# A helical minibinder against a Selenomonadaceae mRNA interferase

## The starting design and how it sits

The starting design is a 64-residue minibinder that lays two helices against its target, an mRNA interferase from Selenomonadaceae. None of these binders has been made or assayed, and all structures and binding effects are predictions.

Target sequence: MKQGDIILVNFNPVSGHEQGNFRPALIIDRDDVPLPSNLHIVIPITTKTKNYPLELPLPKTMKTKGFALPFQIRVLDVISRKASVVEHAPKDFVEQCCNITSQLIKA

Starting binder sequence: MSLAEIERLANSAARQFNRYVGIYQREKARGGSSRAIERAARGARNQARLVREQSRLFNEKKAQ

Folding the sequences together gives this model.
Amino acid sequence: MKQGDIILVNFNPVSGHEQGNFRPALIIDRDDVPLPSNLHIVIPITTKTKNYPLELPLPKTMKTKGFALPFQIRVLDVISRKASVVEHAPKDFVEQCCNITSQLIKA
Amino acid sequence: MSLAEIERLANSAARQFNRYVGIYQREKARGGSSRAIERAARGARNQARLVREQSRLFNEKKAQ
Repeated sequence: MKQGDIILVNFNPVSGHEQGNFRPALIIDRDDVPLPSNLHIVIPITTKTKNYPLELPLPKTMKTKGFALPFQIRVLDVISRKASVVEHAPKDFVEQCCNITSQLIKA
Repeated sequence: MSLAEIERLANSAARQFNRYVGIYQREKARGGSSRAIERAARGARNQARLVREQSRLFNEKKAQ
């Protein structure tokens, strides 16, 4: 899994028996500085908007539909959450997401 | 510090980062005070810095 991959990942493995809440997410962490374990920095993607700040529509050329939510950024163990890659996002969209999230996480 | 300890610290920081981002999102969504929003954002930034620092240390030690 690498930066720009769109994954289906279980955001809420509460009980963990059946399907949790599998939703699309964009991987944004750099490939040249791997995180420990199987941690990745991800931005959730949703088709339902509820006045979230800075909803970013996915490019219309993509199979995945909806909006990226940069301010709902998460750091997740994607293997334990049974992630699978379904698409790869264009570099320009990934950079746009990174620029927005950097306002929150840049030290 | 061992690789296992570095991993434990990175995972702990990741959990705290997710917690602060959750607080940030809730306060933004409900029009919370600027102070509460800023505090949550600062907490998230501090934890993100720790994840980044532990990731660098992990990769340096793994290369040894």

Helix 1 supplies most of the interface. Near its beginning, binder Ala10 rests on target Pro36, while binder Asn11 touches target Leu39 and hydrogen-bonds to Ser37. In the middle, binder Ala14, Phe17, Asn18 and Val21 cover the target segment from Gln72 to Val75, where a loop runs into a strand. Farther along, binder Tyr24 and Gln25 meet target Phe71, and the tyrosine also reaches Leu104 on a target helix.

Helix 2 contributes at both ends of this site. Binder Arg45 lies against target Leu104 and Ile105, and binder Ser55, Phe58 and Asn59 hold the target loop from Pro34 to Pro36.

Each trial makes one mutation in the binder and is compared with the parent sequence, meaning the best design up to that point.

## Helix 2, from target Leu104 to the Pro34–Pro36 loop

Trial 1 makes p.Ala41Pro, which is disfavored by the calculation. Binder Ala41 only grazes target Leu104, yet the proline variant has no reliably modelled position on the target. With so little direct contact at stake, the likely cause is in the binder's backbone. Proline lacks the amide hydrogen needed for helical hydrogen bonding and may distort helix 2.

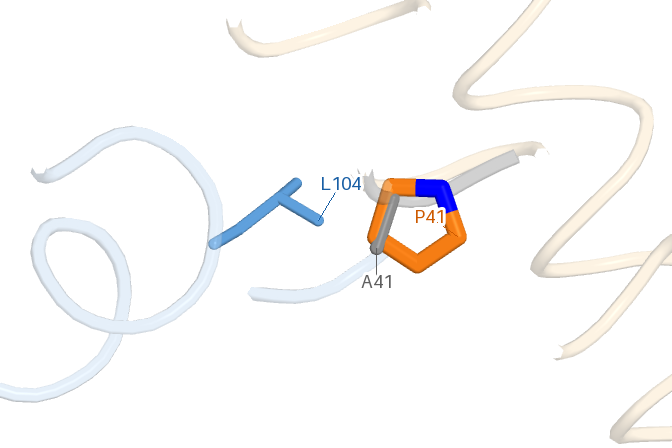
The p.Ala41Pro site, with the old side chain in gray, the new one in orange and target Leu104 in blue. In every panel, a dashed line is a polar contact in that particular model; some don't hold up in repeat predictions, and the text doesn't count them.

In trial 2, p.Phe58Trp is predicted to be beneficial. Binder Phe58 lies against target Pro36, whereas tryptophan covers Leu35 as well. Elsewhere, binder Ser55 gains a hydrogen bond to the backbone of target Pro34, and binder Asn11 loses its bond to target Ser37. The broader indole ring seems to suit this nonpolar loop, since proline and leucine both pack well against an aromatic face. The Trp58 variant becomes the parent sequence.

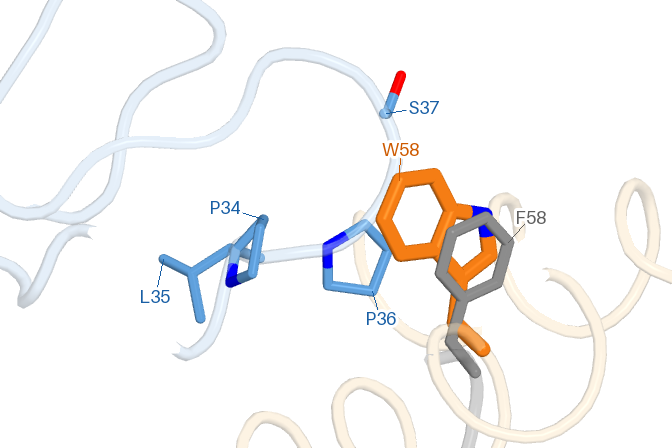
The p.Phe58Trp mutation beside target Pro34, Leu35, Pro36 and Ser37.

With p.Val51Ala in trial 3, computed binding goes down sharply. Binder Val51 makes only glancing contact with target Leu35, and the alanine variant cannot be placed with confidence. That small contact does not explain so large an effect. One possibility is that valine's branched side chain supports the packing of the binder's own helices, and that alanine leaves a gap.

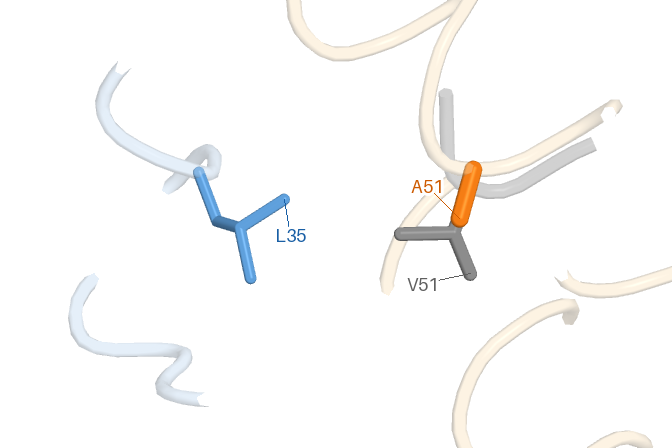
The p.Val51Ala mutation with target Leu35.

## Helix 1 and the target surface beneath it

Trial 4, p.Tyr24Glu, is predicted to be highly damaging. In the parent sequence, the ring of binder Tyr24 leans on target Leu104, but with glutamate no dependable complex emerges. The mutation replaces a broad aromatic surface with a carboxylate that prefers to be surrounded by water. Next to a leucine, it probably both loses packing and finds nothing to offset its charge.

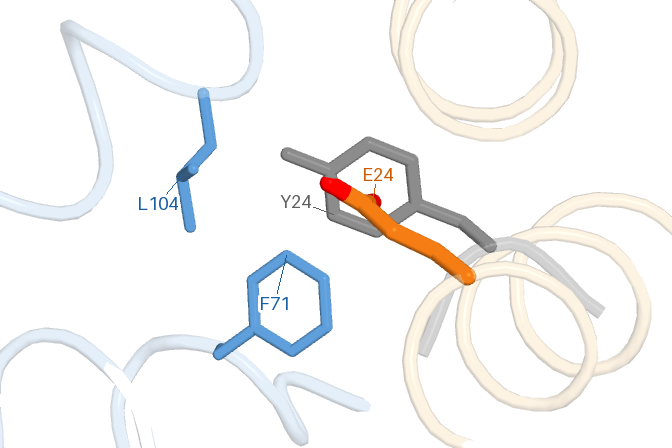
The p.Tyr24Glu mutation near target Phe71 and Leu104.

The mutation in trial 5 is p.Gln25Leu, and it is predicted to be harmful. Binder Gln25 sits against target Gln72, while the leucine variant's binding mode is uncertain. Leucine is similar in size but cannot hydrogen-bond through its side chain. Because Gln25 bonds to the backbone of target Phe71 in the starting model, a reasonable inference is that this loop prefers a polar neighbor, although that bond is not seen in the current parent sequence.

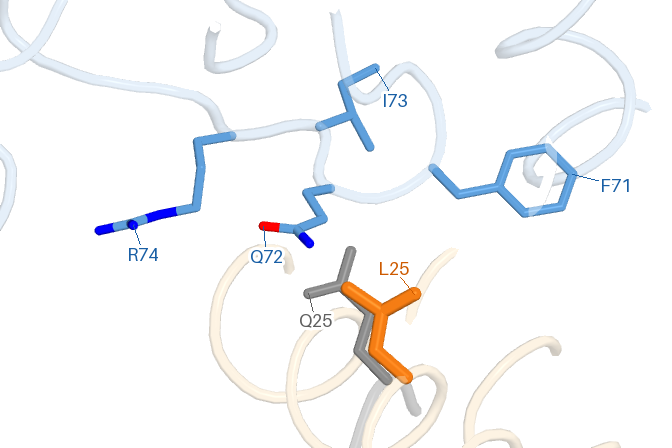
The p.Gln25Leu mutation alongside target Phe71, Gln72, Ile73 and Arg74.

Trial 6 introduces p.Asn18Leu, which the calculation strongly disfavors. Binder Asn18 contacts target Arg74 and hydrogen-bonds to the backbone of target Val75. With leucine, the model finds no convincing arrangement of the two proteins. A strand's backbone groups need polar partners when a binder shuts water out, so covering one with hydrocarbon is a plausible source of the penalty.

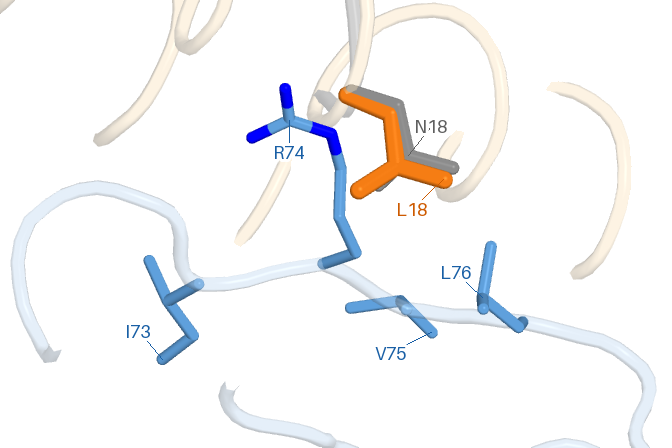
The p.Asn18Leu variant laid onto the earlier design's pose, with target Ile73, Arg74, Val75 and Leu76.

In trial 7, p.Phe17Ile sends computed binding far down. The ring of binder Phe17 spreads across target Ile73, Arg74 and Val75 at the center of the site, and the isoleucine variant has no well-defined placement. Both residues are hydrophobic, so the difference is probably one of shape. Isoleucine is shorter, branches close to the backbone and offers no flat face to span this segment.

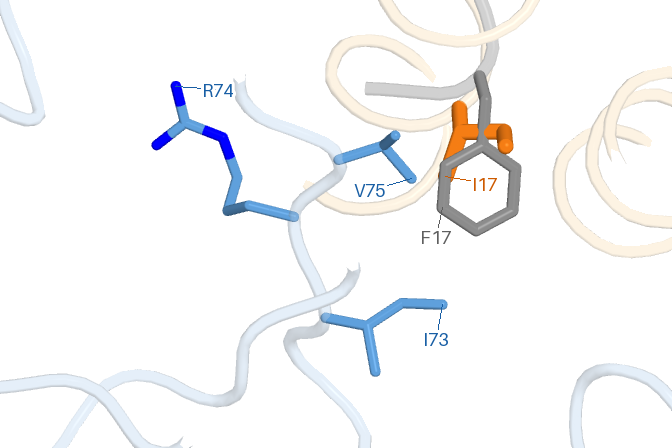
The p.Phe17Ile mutation over target Ile73, Arg74 and Val75.

Trial 8 tests p.Ala10Phe, and the mutation is predicted to be deleterious. The methyl group of binder Ala10 fits against target Pro36, but with phenylalanine there the complex becomes uncertain. An alanine that already touches the target often marks a place where the two backbones come close. A ring here may simply push the helix away from the loop.

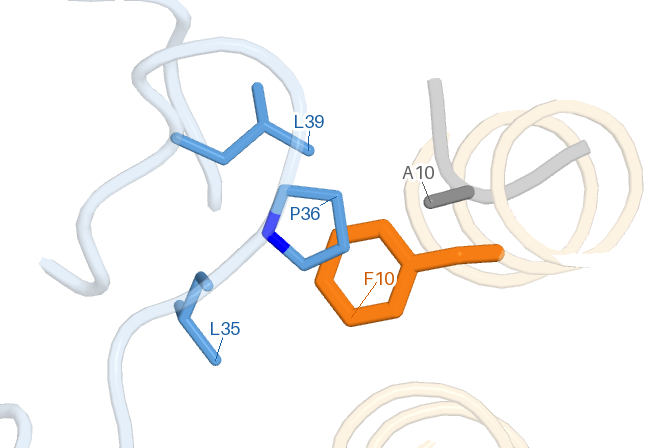
The p.Ala10Phe mutation with target Leu35, Pro36 and Leu39.

For p.Lys28Leu, trial 9, computed binding goes up. Binder Lys28 has no consistent contact with the target, whereas leucine brushes target Pro53 and Phe71. Binder Arg45 also comes to rest on target Leu104. The leucine's contacts are light and may not be the whole explanation, but a compact nonpolar side chain plausibly suits these two rings better than a flexible, charged one. Leu28 is carried forward with Trp58.

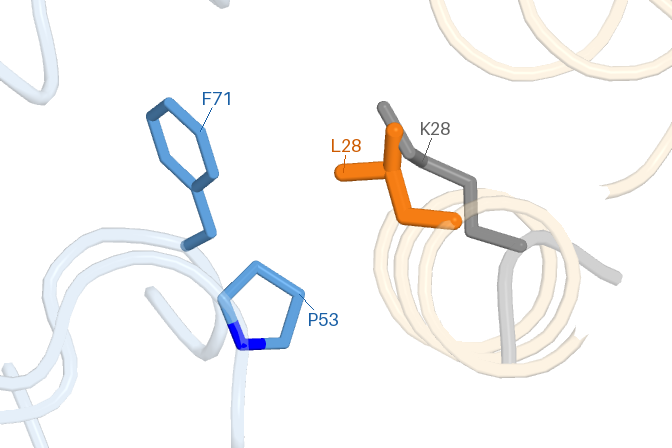
The p.Lys28Leu mutation near target Pro53 and Phe71.

## Around the target loop from Pro34 to Ser37

Trial 10 brings p.Asn59Leu, which is predicted to be harmful. Binder Asn59 hydrogen-bonds to the backbone of target Pro34, and leucine still touches that proline but cannot make the bond. The variant also loses the bond from binder Ser55 to the same residue's backbone, along with the packing of binder Arg45 on target Leu104. Proline has a nonpolar ring but a polar carbonyl, and at this position satisfying the carbonyl appears to matter more.

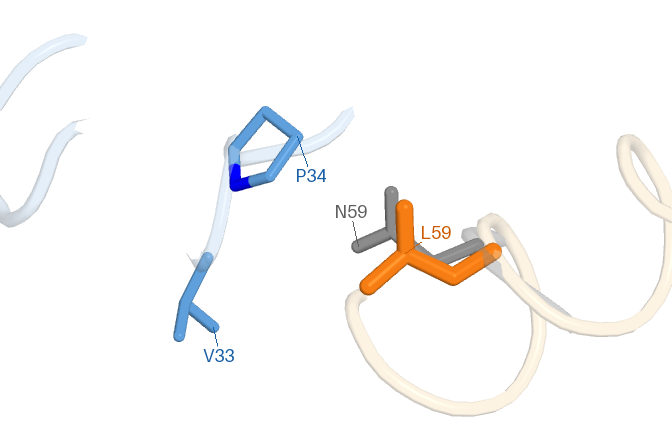
The p.Asn59Leu mutation beside target Val33 and Pro34.

In trial 11, p.Glu7Arg is heavily disfavored by the calculation. Binder Glu7, early in helix 1, lies against target Ser37, and the arginine variant yields no trustworthy model of the complex. The glutamate shows no salt bridge to the target, so its contacts leave the size of the effect unexplained. Arginine might crowd the loop, or the reversed charge might unsettle the start of the helix, where acidic residues are generally stabilizing.

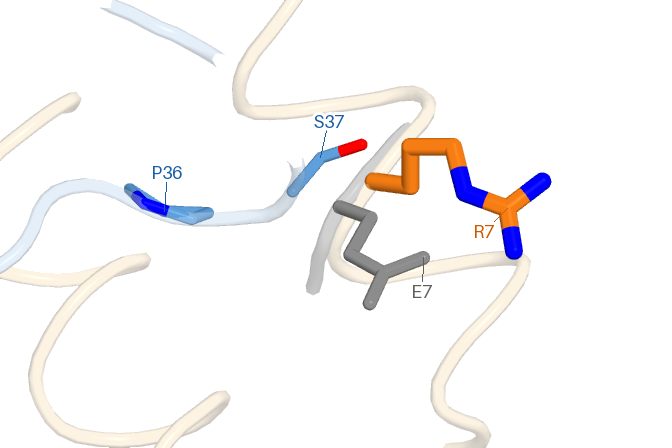
The p.Glu7Arg mutation with target Pro36 and Ser37.

Trial 12, p.Trp58Arg, is predicted to be severely deleterious. In this parent sequence, binder Trp58 stretches over target Pro34, Leu35 and Pro36, and with arginine the binder no longer settles into a clear position. Arginine is also large, but it is flexible and charged, and none of those loop side chains can pair with it. Read with trial 2, this suggests that the loop rewards a broad aromatic surface and that size alone is not enough.

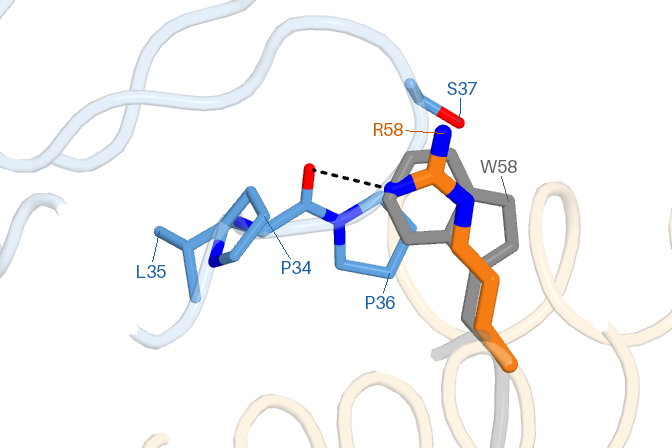
The p.Trp58Arg mutation against target Pro34, Leu35, Pro36 and Ser37.

## The patch formed by target Phe71 and Leu104

Trial 13 makes p.Tyr24Phe, which is predicted to be highly advantageous. Binder Tyr24 now contacts both Phe71 and Leu104 of the target, and phenylalanine keeps the same partners. The only contact change elsewhere is that binder Glu7 leaves target Ser37, so the contacts do not account for the gain.

Chemically, the mutation removes just a hydroxyl group. That group may be costly to hold near nonpolar side chains, a reading that also fits the result for glutamate in trial 4. Phe24 joins Leu28 and Trp58 in the parent sequence.

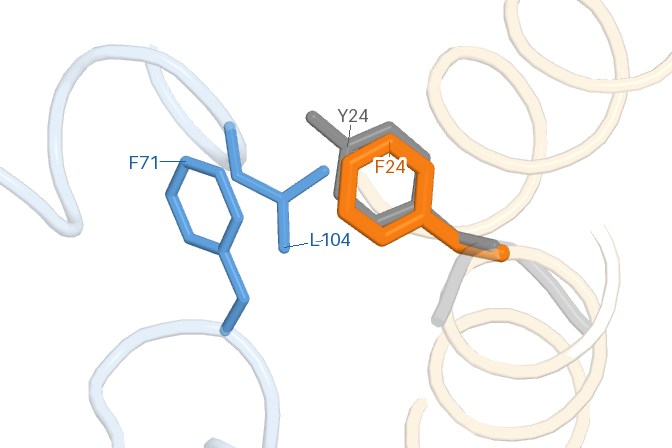
The p.Tyr24Phe mutation with target Phe71 and Leu104.

## Contacts at target Pro34, Val75 and Pro36

With p.Asn59Asp in trial 14, computed binding drops steeply. The parent sequence has the hydrogen bond from binder Asn59 to the backbone of target Pro34, while the aspartate variant lacks a reliable bound structure. The two side chains have nearly the same shape, but asparagine can donate a hydrogen bond and charged aspartate cannot. Since a proline backbone can only accept one, both this trial and the leucine trial point to a need for a donor. A negative charge facing the carbonyl oxygen may add to the cost.

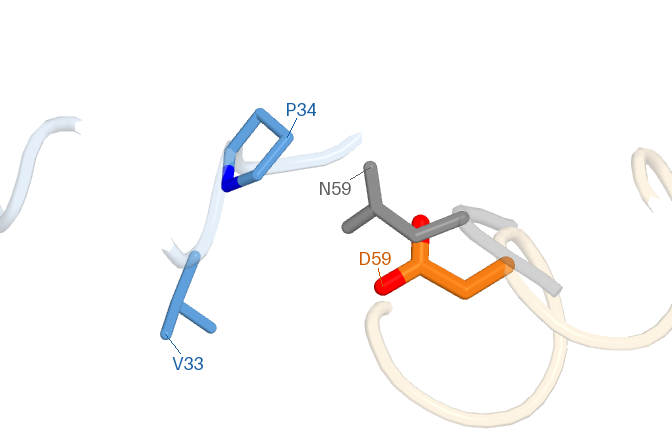
The p.Asn59Asp mutation next to target Val33 and Pro34.

Trial 15 is p.Asn18Gln, and the calculation strongly disfavors it. Binder Asn18 still touches target Arg74 and bonds to the backbone of Val75, but the glutamine variant's placement is unresolved. Glutamine keeps the amide and sets it one methylene farther out. Together with trial 6, this implies that the position needs both the polar group and the reach of asparagine.

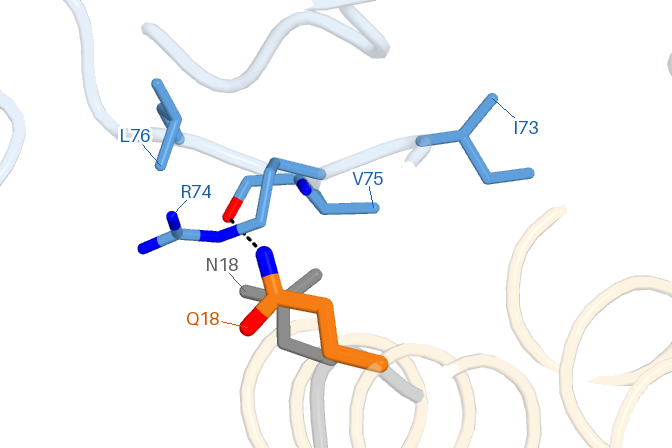
The p.Asn18Gln mutation along target Ile73, Arg74, Val75 and Leu76.

In trial 16, p.Ala10Tyr is predicted to be very damaging. Binder Ala10 remains tucked against target Pro36, and tyrosine leaves the model without a credible fit. Phenylalanine and tyrosine are both disfavored here, which suggests that there is too little room for an aromatic ring. They are compared with different parent sequences, so the larger penalty cannot be assigned to the hydroxyl alone.

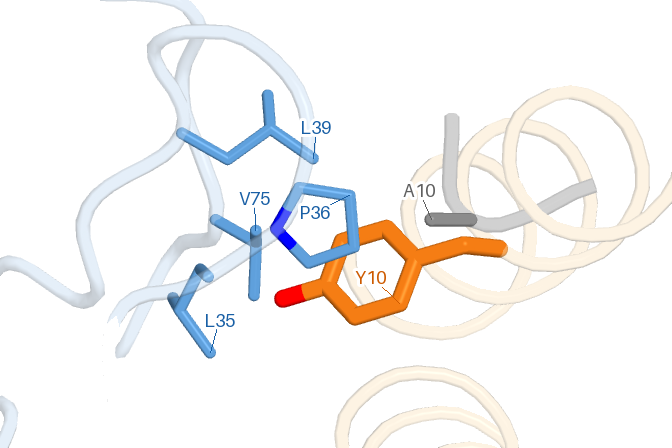
The p.Ala10Tyr mutation among target Leu35, Pro36, Leu39 and Val75.

## The whole interface

The best design overall comes from trial 13 and carries p.Tyr24Phe + p.Lys28Leu + p.Phe58Trp. The calculation favors it strongly over the starting design, and its interface is modelled with confidence.

Final binder sequence: MSLAEIERLANSAARQFNRYVGIFQRELARGGSSRAIERAARGARNQARLVREQSRLWNEKKAQ

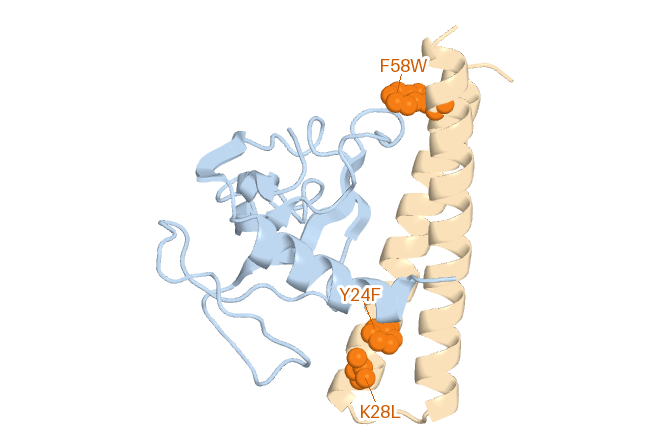
The final complex, with the target in pale blue, the binder in pale orange and the side chains that differ from the start as orange spheres.

The predictions favor a binder with aromatic rings at the center and toward both ends of the site. Binder Phe17 covers target Ile73 to Val75 and reaches Ile105, binder Trp58 lies across the target's Pro34–Pro36 loop, and binder Phe24 meets target Phe71 and Leu104. A leucine at binder position 28 extends that last nonpolar patch to target Pro53.

They also favor amide side chains that hydrogen-bond to the target backbone: binder Asn18 to target Val75, binder Gln25 to target Phe71, and binder Asn59, accompanied by Ser55, to target Pro34. Binder position 10 is best kept small. Binder Val51 and Glu7 are preferred to the replacements tried, though their contacts with the target do not show why.

The changes to avoid, on these predictions, are charge in place of the rings at binder positions 24 and 58, a shorter branched residue at 17, an aromatic ring at 10 and proline at 41 in helix 2. The backbone-binding amides should not be traded for leucine, and at positions 18 and 59 even the close relatives tried, glutamine and aspartate respectively, are expected to weaken binding greatly.